The surface this nanobody covers, on a lipocalin-like domain-containing protein from Bacteroidota, takes in a short helical stretch, several beta strands and neighbouring loops. It mixes aromatic and aliphatic side chains with polar and charged ones. Every structure and binding verdict here comes from computation, with no experimental measurement behind it.

Target sequence: MSNSLVGQWRADVNDNSTMNLYGDIIMEFQPNGNLIYTVFEEGNKSIIYLNYEIVDNYLITDQPSEPKKEITAFRLVDSTLELNYDGNKSVFIRIK

Starting nanobody (VHH): EVQLVESGGGLVQPGGSLRLSCAASGGTVSSYVIGWFRQAPGKEREFVAAIRQSRGSTAYADSVKGRFTISADNSKNTAYLQMNSLKPEDTAVYYCAKLGILWFRDWGQGTLVTVSS

Here is the predicted structure of the unmutated complex.
Amino acid sequence: MSNSLVGQWRADVNDNSTMNLYGDIIMEFQPNGNLIYTVFEEGNKSIIYLNYEIVDNYLITDQPSEPKKEITAFRLVDSTLELNYDGNKSVFIRIK
Amino acid sequence: EVQLVESGGGLVQPGGSLRLSCAASGGTVSSYVIGWFRQAPGKEREFVAAIRQSRGSTAYADSVKGRFTISADNSKNTAYLQMNSLKPEDTAVYYCAKLGILWFRDWGQGTLVTVSS
Repeated sequence: MSNSLVGQWRADVNDNSTMNLYGDIIMEFQPNGNLIYTVFEEGNKSIIYLNYEIVDNYLITDQPSEPKKEITAFRLVDSTLELNYDGNKSVFIRIK
Repeated sequence: EVQLVESGGGLVQPGGSLRLSCAASGGTVSSYVIGWFRQAPGKEREFVAAIRQSRGSTAYADSVKGRFTISADNSKNTAYLQMNSLKPEDTAVYYCAKLGILWFRDWGQGTLVTVSS
């Protein structure tokens, strides 16, 4: 159903850590539990399809093509999505 | 499924150097973001360094900048962490991992680095 992550989020180009690790990407969280992960690199785009769930402040994702659940702490502040792993943070900005 | 195996750990004196290796199988190291992490006894695992060859970029924790260098040799399908000017606080089990979609995964078993006189 609808949740706080539904929409589109782009890696924050002003956050060097996010850009160095992830590059130019968009995550789209759909209400039906689908996550569409789009990577833009060198004029190309690649799309990865995942399933996701939200439990409290944790995002649980599973990639059907390479099944392995990942659990990620997240924090929403206005139009900013922070993903936290092992004391490290990546930053995404809502674009839809 | 990629498998990563760390090696090169050992006992070294302060100010010494070591090179850690992260050998990959079941995948190609140049296609991934490979990262090094470390965990000292009683502490949480912390990020050390990462390399993304497709963008020619590297990232380092502030505590290791200028002392550690991450690199890769695609002909050996191996990433490396060159550690110079080692300090006792660098003592830890060092792990390599591949960046998944949201964070690092496919962790190796770790290799112990002890910096002590």

Residues are numbered sequentially along each chain, without an antibody numbering scheme. Swaps are always in the binder, and each variant is built on the running best and compared with it. We begin with the starting nanobody, which the modelling cannot place on the target with confidence.

## Variant 1: CDR1 and CDR2

What is the expected effect of V33W/R55N on binding?

Prediction: probably diminished binding. The swaps put a bulky aromatic ring in CDR1 and remove a positive charge from CDR2. Neither design has a reliable pose, so there are no contacts to explain the drop.

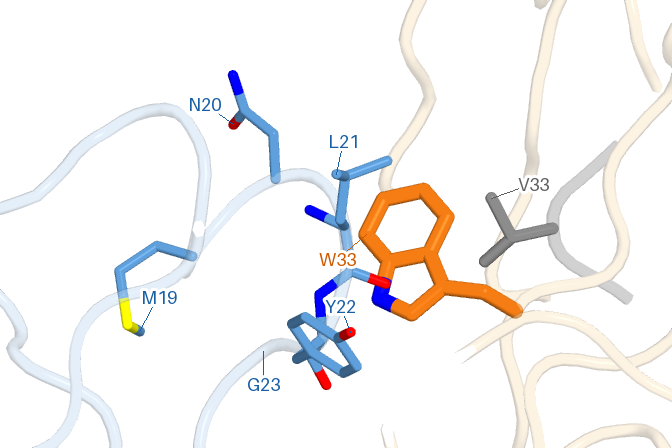
V33W near target residues M19 to G23, with the old side chain in gray, the new one in orange and the target's residues in blue. The close-ups each come from a single predicted structure, whose polar contacts are dashed; the discussion ignores those that don't recur across predictions.

## Variant 2: position 103

We want a binder at least as good as the running best. Does W103L clear that bar?

Prediction: yes, it roughly matches it. Leucine makes this CDR3 position smaller while keeping it hydrophobic, but the placement remains uncertain. A tie leaves the starting design in place.

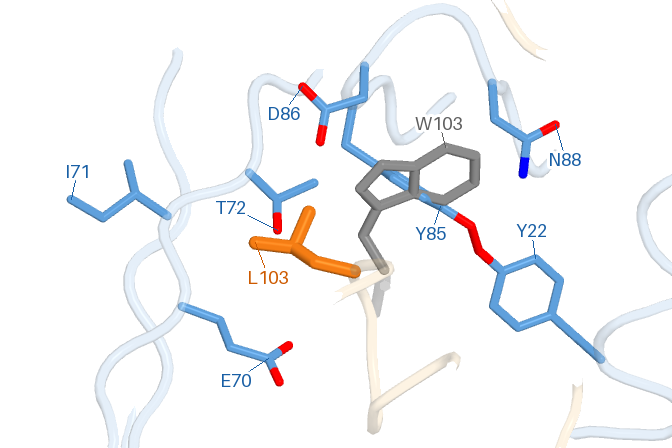
W103L, with target residues including Y22, E70 and T72.

## Variant 3: position 100

Does binding rise after G100P?

Prediction: no, it falls. Proline replaces the most flexible residue with the most constrained. That may deny CDR3 a useful shape, though there is no trustworthy pose to check the idea against.

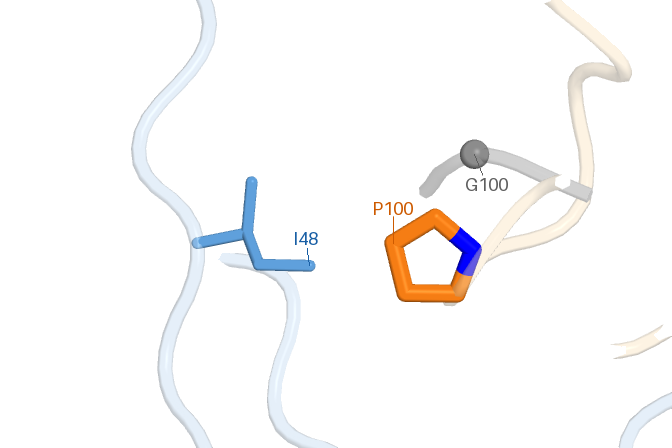
G100P near target I48, with the old binder laid onto the new pose.

## Variant 4: CDR2 and CDR3

Where does A50L/L99I belong: stronger binder, weaker binder or no change?

Prediction: weaker binder. CDR2 gains hydrophobic bulk, and a CDR3 side chain now branches closer to the backbone. The binder still finds no dependable placement, and the two effects cannot be separated.

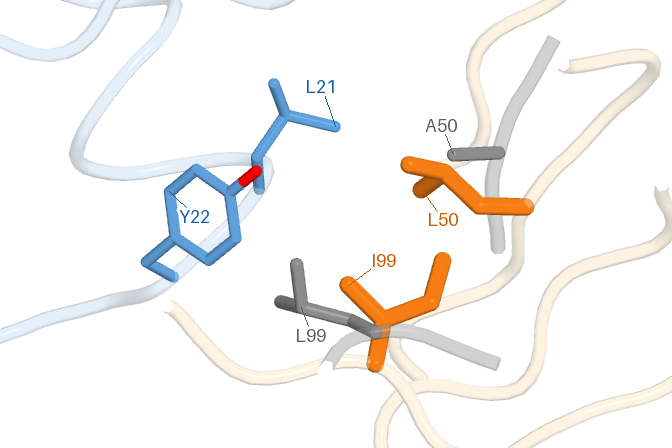
A50L and L99I, with target L21 and Y22.

## Variant 5: positions 52 and 55

Is R52V/R55N an improvement or a regression in binding?

Prediction: a regression. Two CDR2 arginines give way to a small hydrophobe and a neutral amide. Losing positive charge could hurt against a target rich in acidic residues, but the uncertain poses leave that a guess.

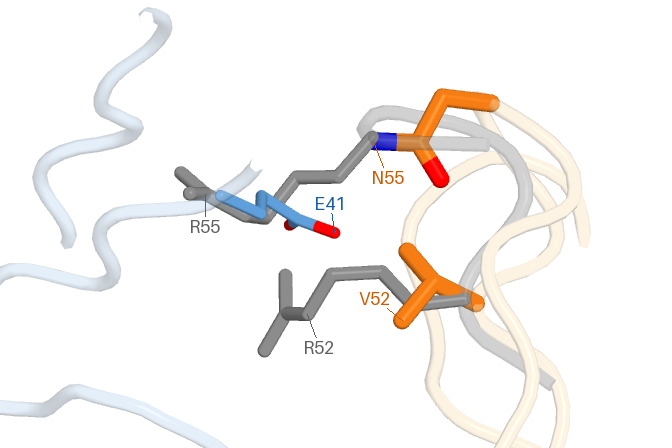
R52V and R55N near target E41, with the old binder laid onto the new pose.

## Variant 6: the same CDR2 pair

What should we expect from R52L/R55H?

Prediction: probably diminished binding. Leucine and mostly neutral histidine also fail to settle the pose. Both replacements of the pair fare worse, which hints that at least one arginine is useful without saying which.

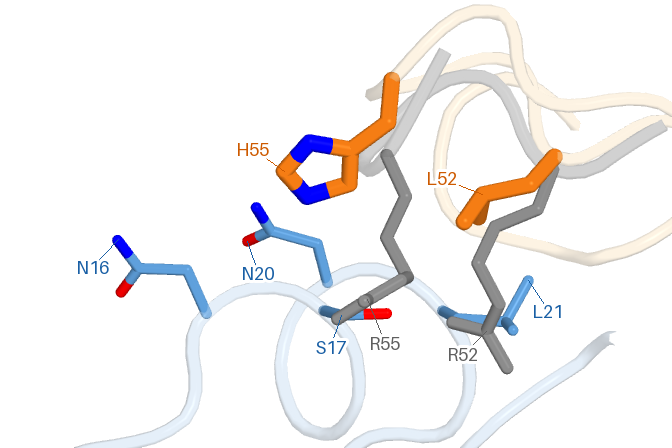
R52L and R55H with target N16, S17, N20 and L21, the old binder laid onto the new pose.

## Variant 7: back to position 103

Does W103T at least equal the running best?

Prediction: yes, and surpasses it by a wide margin. Where tryptophan gave no clear placement, the binder now docks confidently. T103 rests against target E70 and T72, hydrogen bonds to target N84, and makes a backbone hydrogen bond to target E70. Next door, binder L102 nestles against target Y37, L59 and T61.

Leucine at 103 did not achieve this, so trimming the tryptophan is apparently not enough. Threonine is smaller still, carries a hydroxyl and favors extended backbone, all plausible advantages beside a target strand. W103T is carried forward.

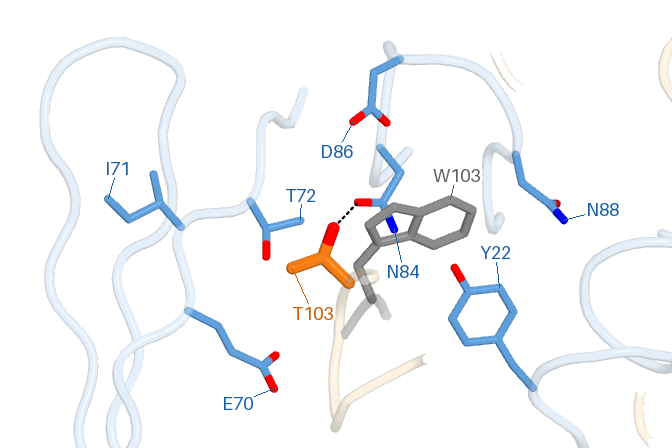
W103T, with target residues including E70, T72 and N84.

## Variant 8: positions 105 and 106

Does R105W/D106W raise binding?

Prediction: no, it falls sharply. In CDR3, R105 made a salt bridge with target E70, despite lying near the like-charged target K68, and D106 made one with K68 itself. The tryptophans make neither: W105 leans on target E66, which W106 only grazes.

Binder F104 picks up target Y85, but I101 loses target I48, and L102 loses target Y37 and its backbone hydrogen bond to target N84. The charged pair probably helps hold the whole loop in position.

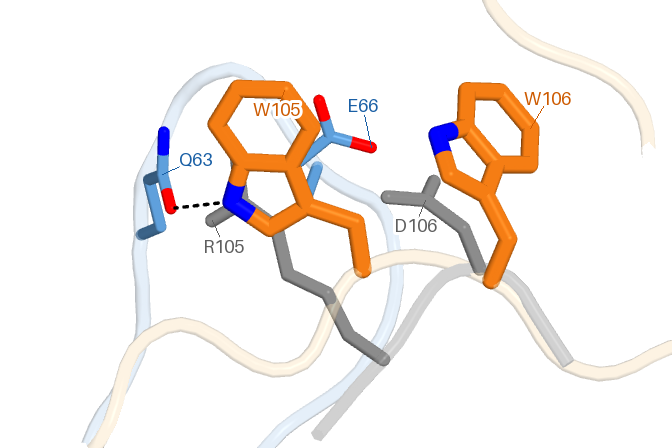
R105W and D106W with target Q63 and E66, the old binder laid onto the new pose.

## Variant 9: position 29

Does V29I give a stronger binder, a weaker binder or no change?

Prediction: essentially no change. Neither side chain at this CDR1 position keeps in touch with the target. Binder R52 loses a hydrogen bond to the backbone of target Y22, at no evident cost. The swap is not kept.

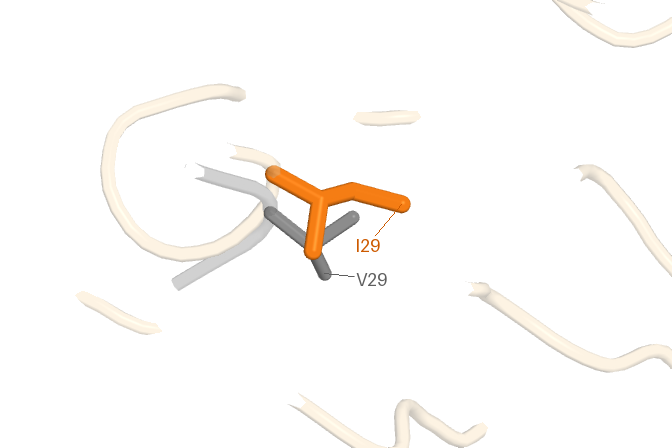
V29I, with no target residue close enough to draw.

## Variant 10: position 102

Is L102R a step forward or back for binding?

Prediction: a large step back. L102 sat against target Y37, L59 and T61 while its backbone hydrogen bonded to target E70 and N84. With arginine, the binder no longer docks reliably. A long, charged side chain is probably a poor fit for this largely nonpolar spot, and this single swap marks leucine as a likely anchor.

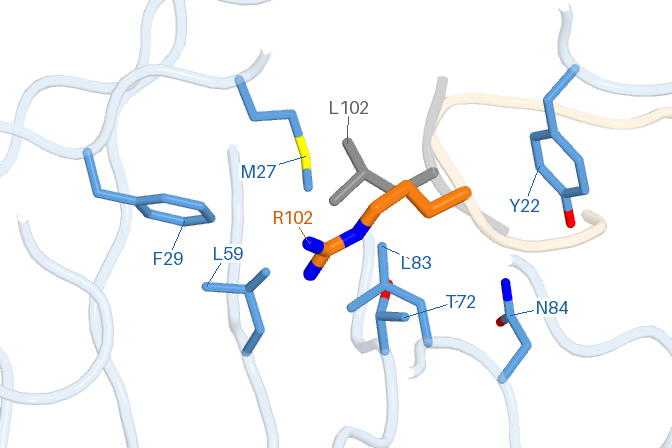
L102R laid onto the earlier design's pose, with target residues including M27, F29, L59 and L83.

## Variant 11: position 31

How is S31T expected to affect binding?

Prediction: probably unchanged binding. Serine and threonine here in CDR1 both lack a lasting target contact. Elsewhere, binder R55 gains a salt bridge with target E41 while binder I101 slips off target I48. S31 stays.

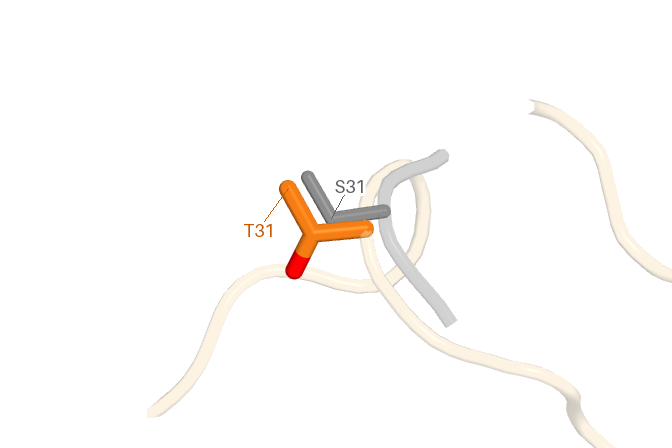
S31T, with no target residue near enough to show.

## Variant 12: CDR1 and CDR3

Does V33T/T103P hold its own against the running best?

Prediction: no, it falls far short. V33 only brushed target L21, whereas T103 hydrogen bonded to target E70 and N84. After the swaps, the pose becomes uncertain. Proline has neither a hydroxyl nor a backbone NH to donate, making it the likelier culprit, though V33T may contribute.

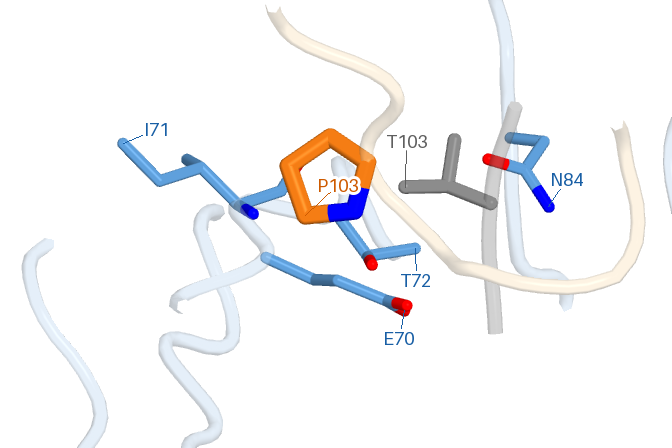
T103P laid onto the earlier design's pose, with target E70, I71, T72 and N84.

## Variant 13: positions 99 and 103

Does binding go up with L99P/T103G?

Prediction: no, it drops steeply. L99 lay against target Y22, and T103 against target E70 and T72. The variant has no dependable placement. Glycine removes the threonine side chain and loosens the backbone, while proline constrains the start of CDR3. Either could unseat the loop.

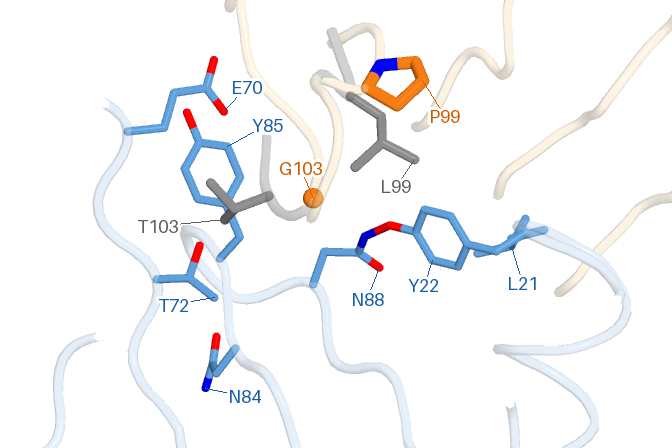
L99P and T103G, with target residues including Y22, E70, T72 and N84.

## Variant 14: positions 55 and 102

Which bin fits R55D/L102Y: stronger, weaker or unchanged?

Prediction: a much weaker binder. R55 only skimmed target M19, N20 and G23, while L102 was well seated on target Y37, L59 and T61. The modelling now cannot settle on a pose. Tyrosine may be too large and polar for the leucine's spot, but reversing the charge at 55 could also hurt.

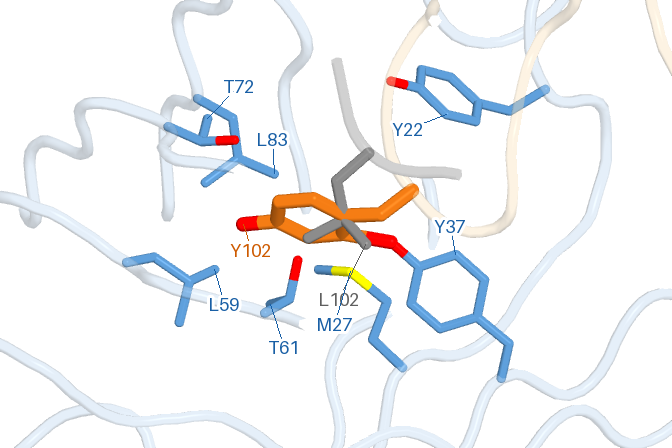
L102Y, with target residues including Y37, L59, T61 and L83.

## Variant 15: positions 99 and 102

For binding, is L99Y/L102S an improvement or a regression?

Prediction: a severe regression. One leucine touched target Y22 and the other target Y37, L59 and T61, and without them the docking is unreliable. Serine is probably too small and polar to fill in for L102. That fits the arginine and tyrosine results, although L99Y may share the blame.

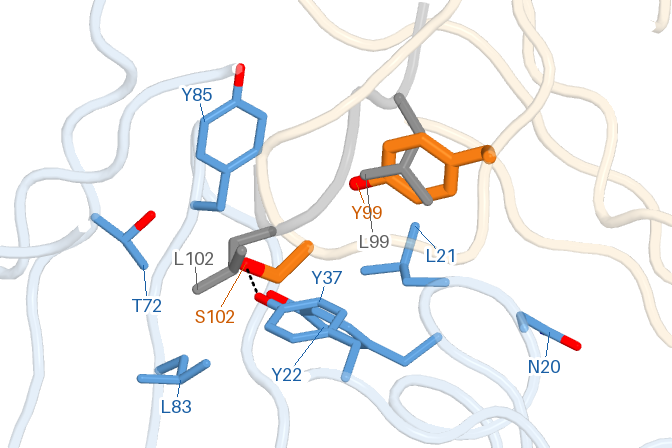
L99Y and L102S, with target residues including L21, Y22, Y37 and L83.

## Variant 16: positions 53 and 99

What is the likely binding outcome of Q53V/L99R?

Prediction: probably improved binding. Position 53 in CDR2 has no stable target contact before or after. R99 keeps leucine's contact with target Y22 and adds a hydrogen bond to the backbone of target L21. Arginine suits such a spot, with a stem that can pack and a polar tip that can reach a carbonyl.

Binder framework residues F37 and R45 also meet target D86, R45 through a salt bridge. In exchange, binder R52 loses its hydrogen bond to target L21, and L102 and T103 lose theirs to target N84. The contacts point toward R99, but neither swap is tested alone. Both are carried forward.

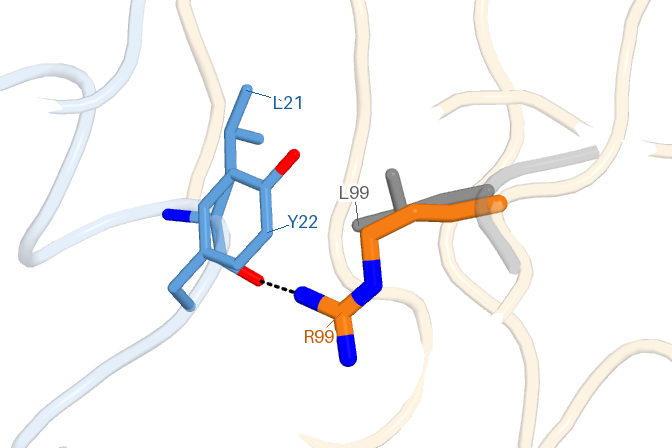
L99R, with target L21 and Y22.

## Variant 17: position 106

Is D106Q at least as good as the running best?

Prediction: no, it falls well below it. D106 formed a salt bridge with target K68, whereas neutral glutamine holds no steady contact. Binder R105 no longer sits close to that lysine, and binder I101 loses a backbone hydrogen bond to target Y37. Together with the double tryptophan variant, this single swap suggests that the negative charge helps secure CDR3.

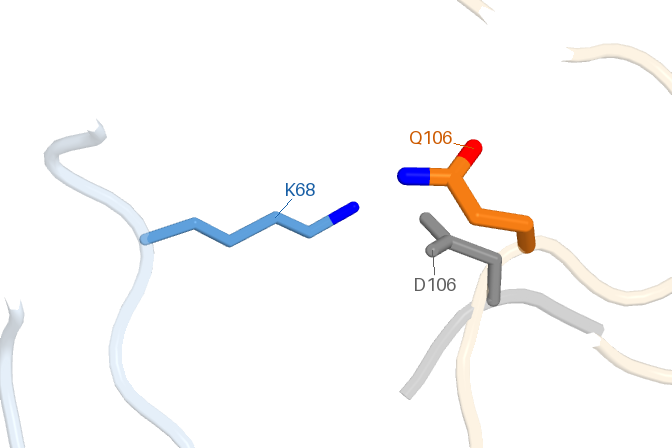
D106Q, with target K68.

## Variant 18: position 32

Does binding rise after Y32W?

Prediction: yes, it rises. Neither aromatic residue at this CDR1 position makes a lasting target contact. Binder R45 packs less against target D86, L102 loses target L83, and I101 loses its backbone hydrogen bond to target Y37. These contacts do not explain the gain, though the larger ring might help shape the binder's own loops. Y32W is kept.

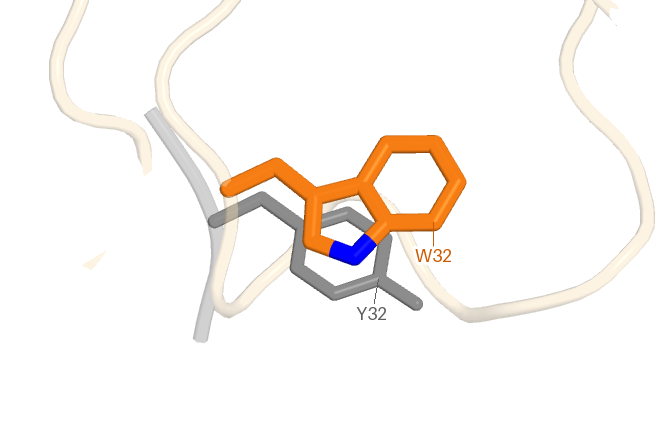
Y32W, with no target residue close enough to appear.

## What this target wants

The overall best design carries Y32W/Q53V/L99R/W103T. It docks confidently and is predicted to bind far better than the start.

Final sequence: EVQLVESGGGLVQPGGSLRLSCAASGGTVSSWVIGWFRQAPGKEREFVAAIRVSRGSTAYADSVKGRFTISADNSKNTAYLQMNSLKPEDTAVYYCAKRGILTFRDWGQGTLVTVSS

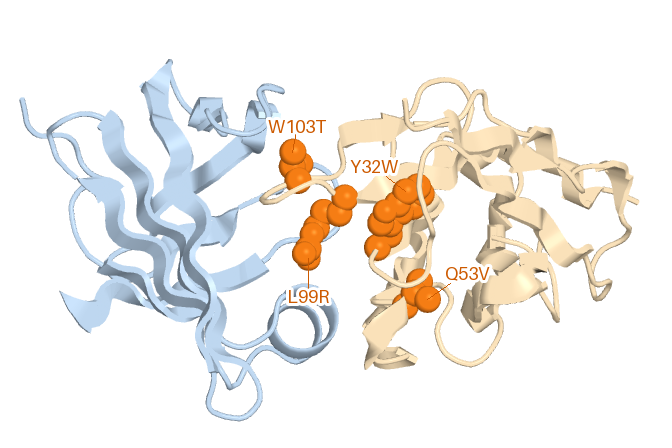
The whole final complex, with the target in pale blue, the binder in pale orange and side chains that differ from the start as orange spheres.

The predictions favor an interface built around CDR3, with a medium-sized hydrophobe at 102 and a small, hydroxyl-bearing residue at 103. Binder L102 packs against target Y37, L59 and T61, while T103 sits on target E70 and T72. Both hydrogen bond to target E70 and N84 in the final model. Beside them, binder I101 covers target Y37, I48, L50 and Q63.

Around that core, the models favor matched charges. Binder D106 pairs with target K68, the best-supported case. Binder R105 pairs with target E70, framework R45 with target D86, and CDR2's R52 and R55 with target E41, R55 also reaching target E42. Along the target's helical stretch, binder R99 engages L21 and Y22, with support from binder A50, S57, T58 and A59. Tryptophan at 32 is favored for reasons the contacts leave open, and conservative swaps at 29 and 31 make little difference.

The predictions argue against a large hydrophobe at 103, arginine at 102 and loss of the acid at 106. More tentatively, since the evidence comes from paired swaps or uncertain poses, they also disfavor tyrosine or serine at 102, glycine at 103, proline at 99, 100 or 103, and removing both CDR2 arginines.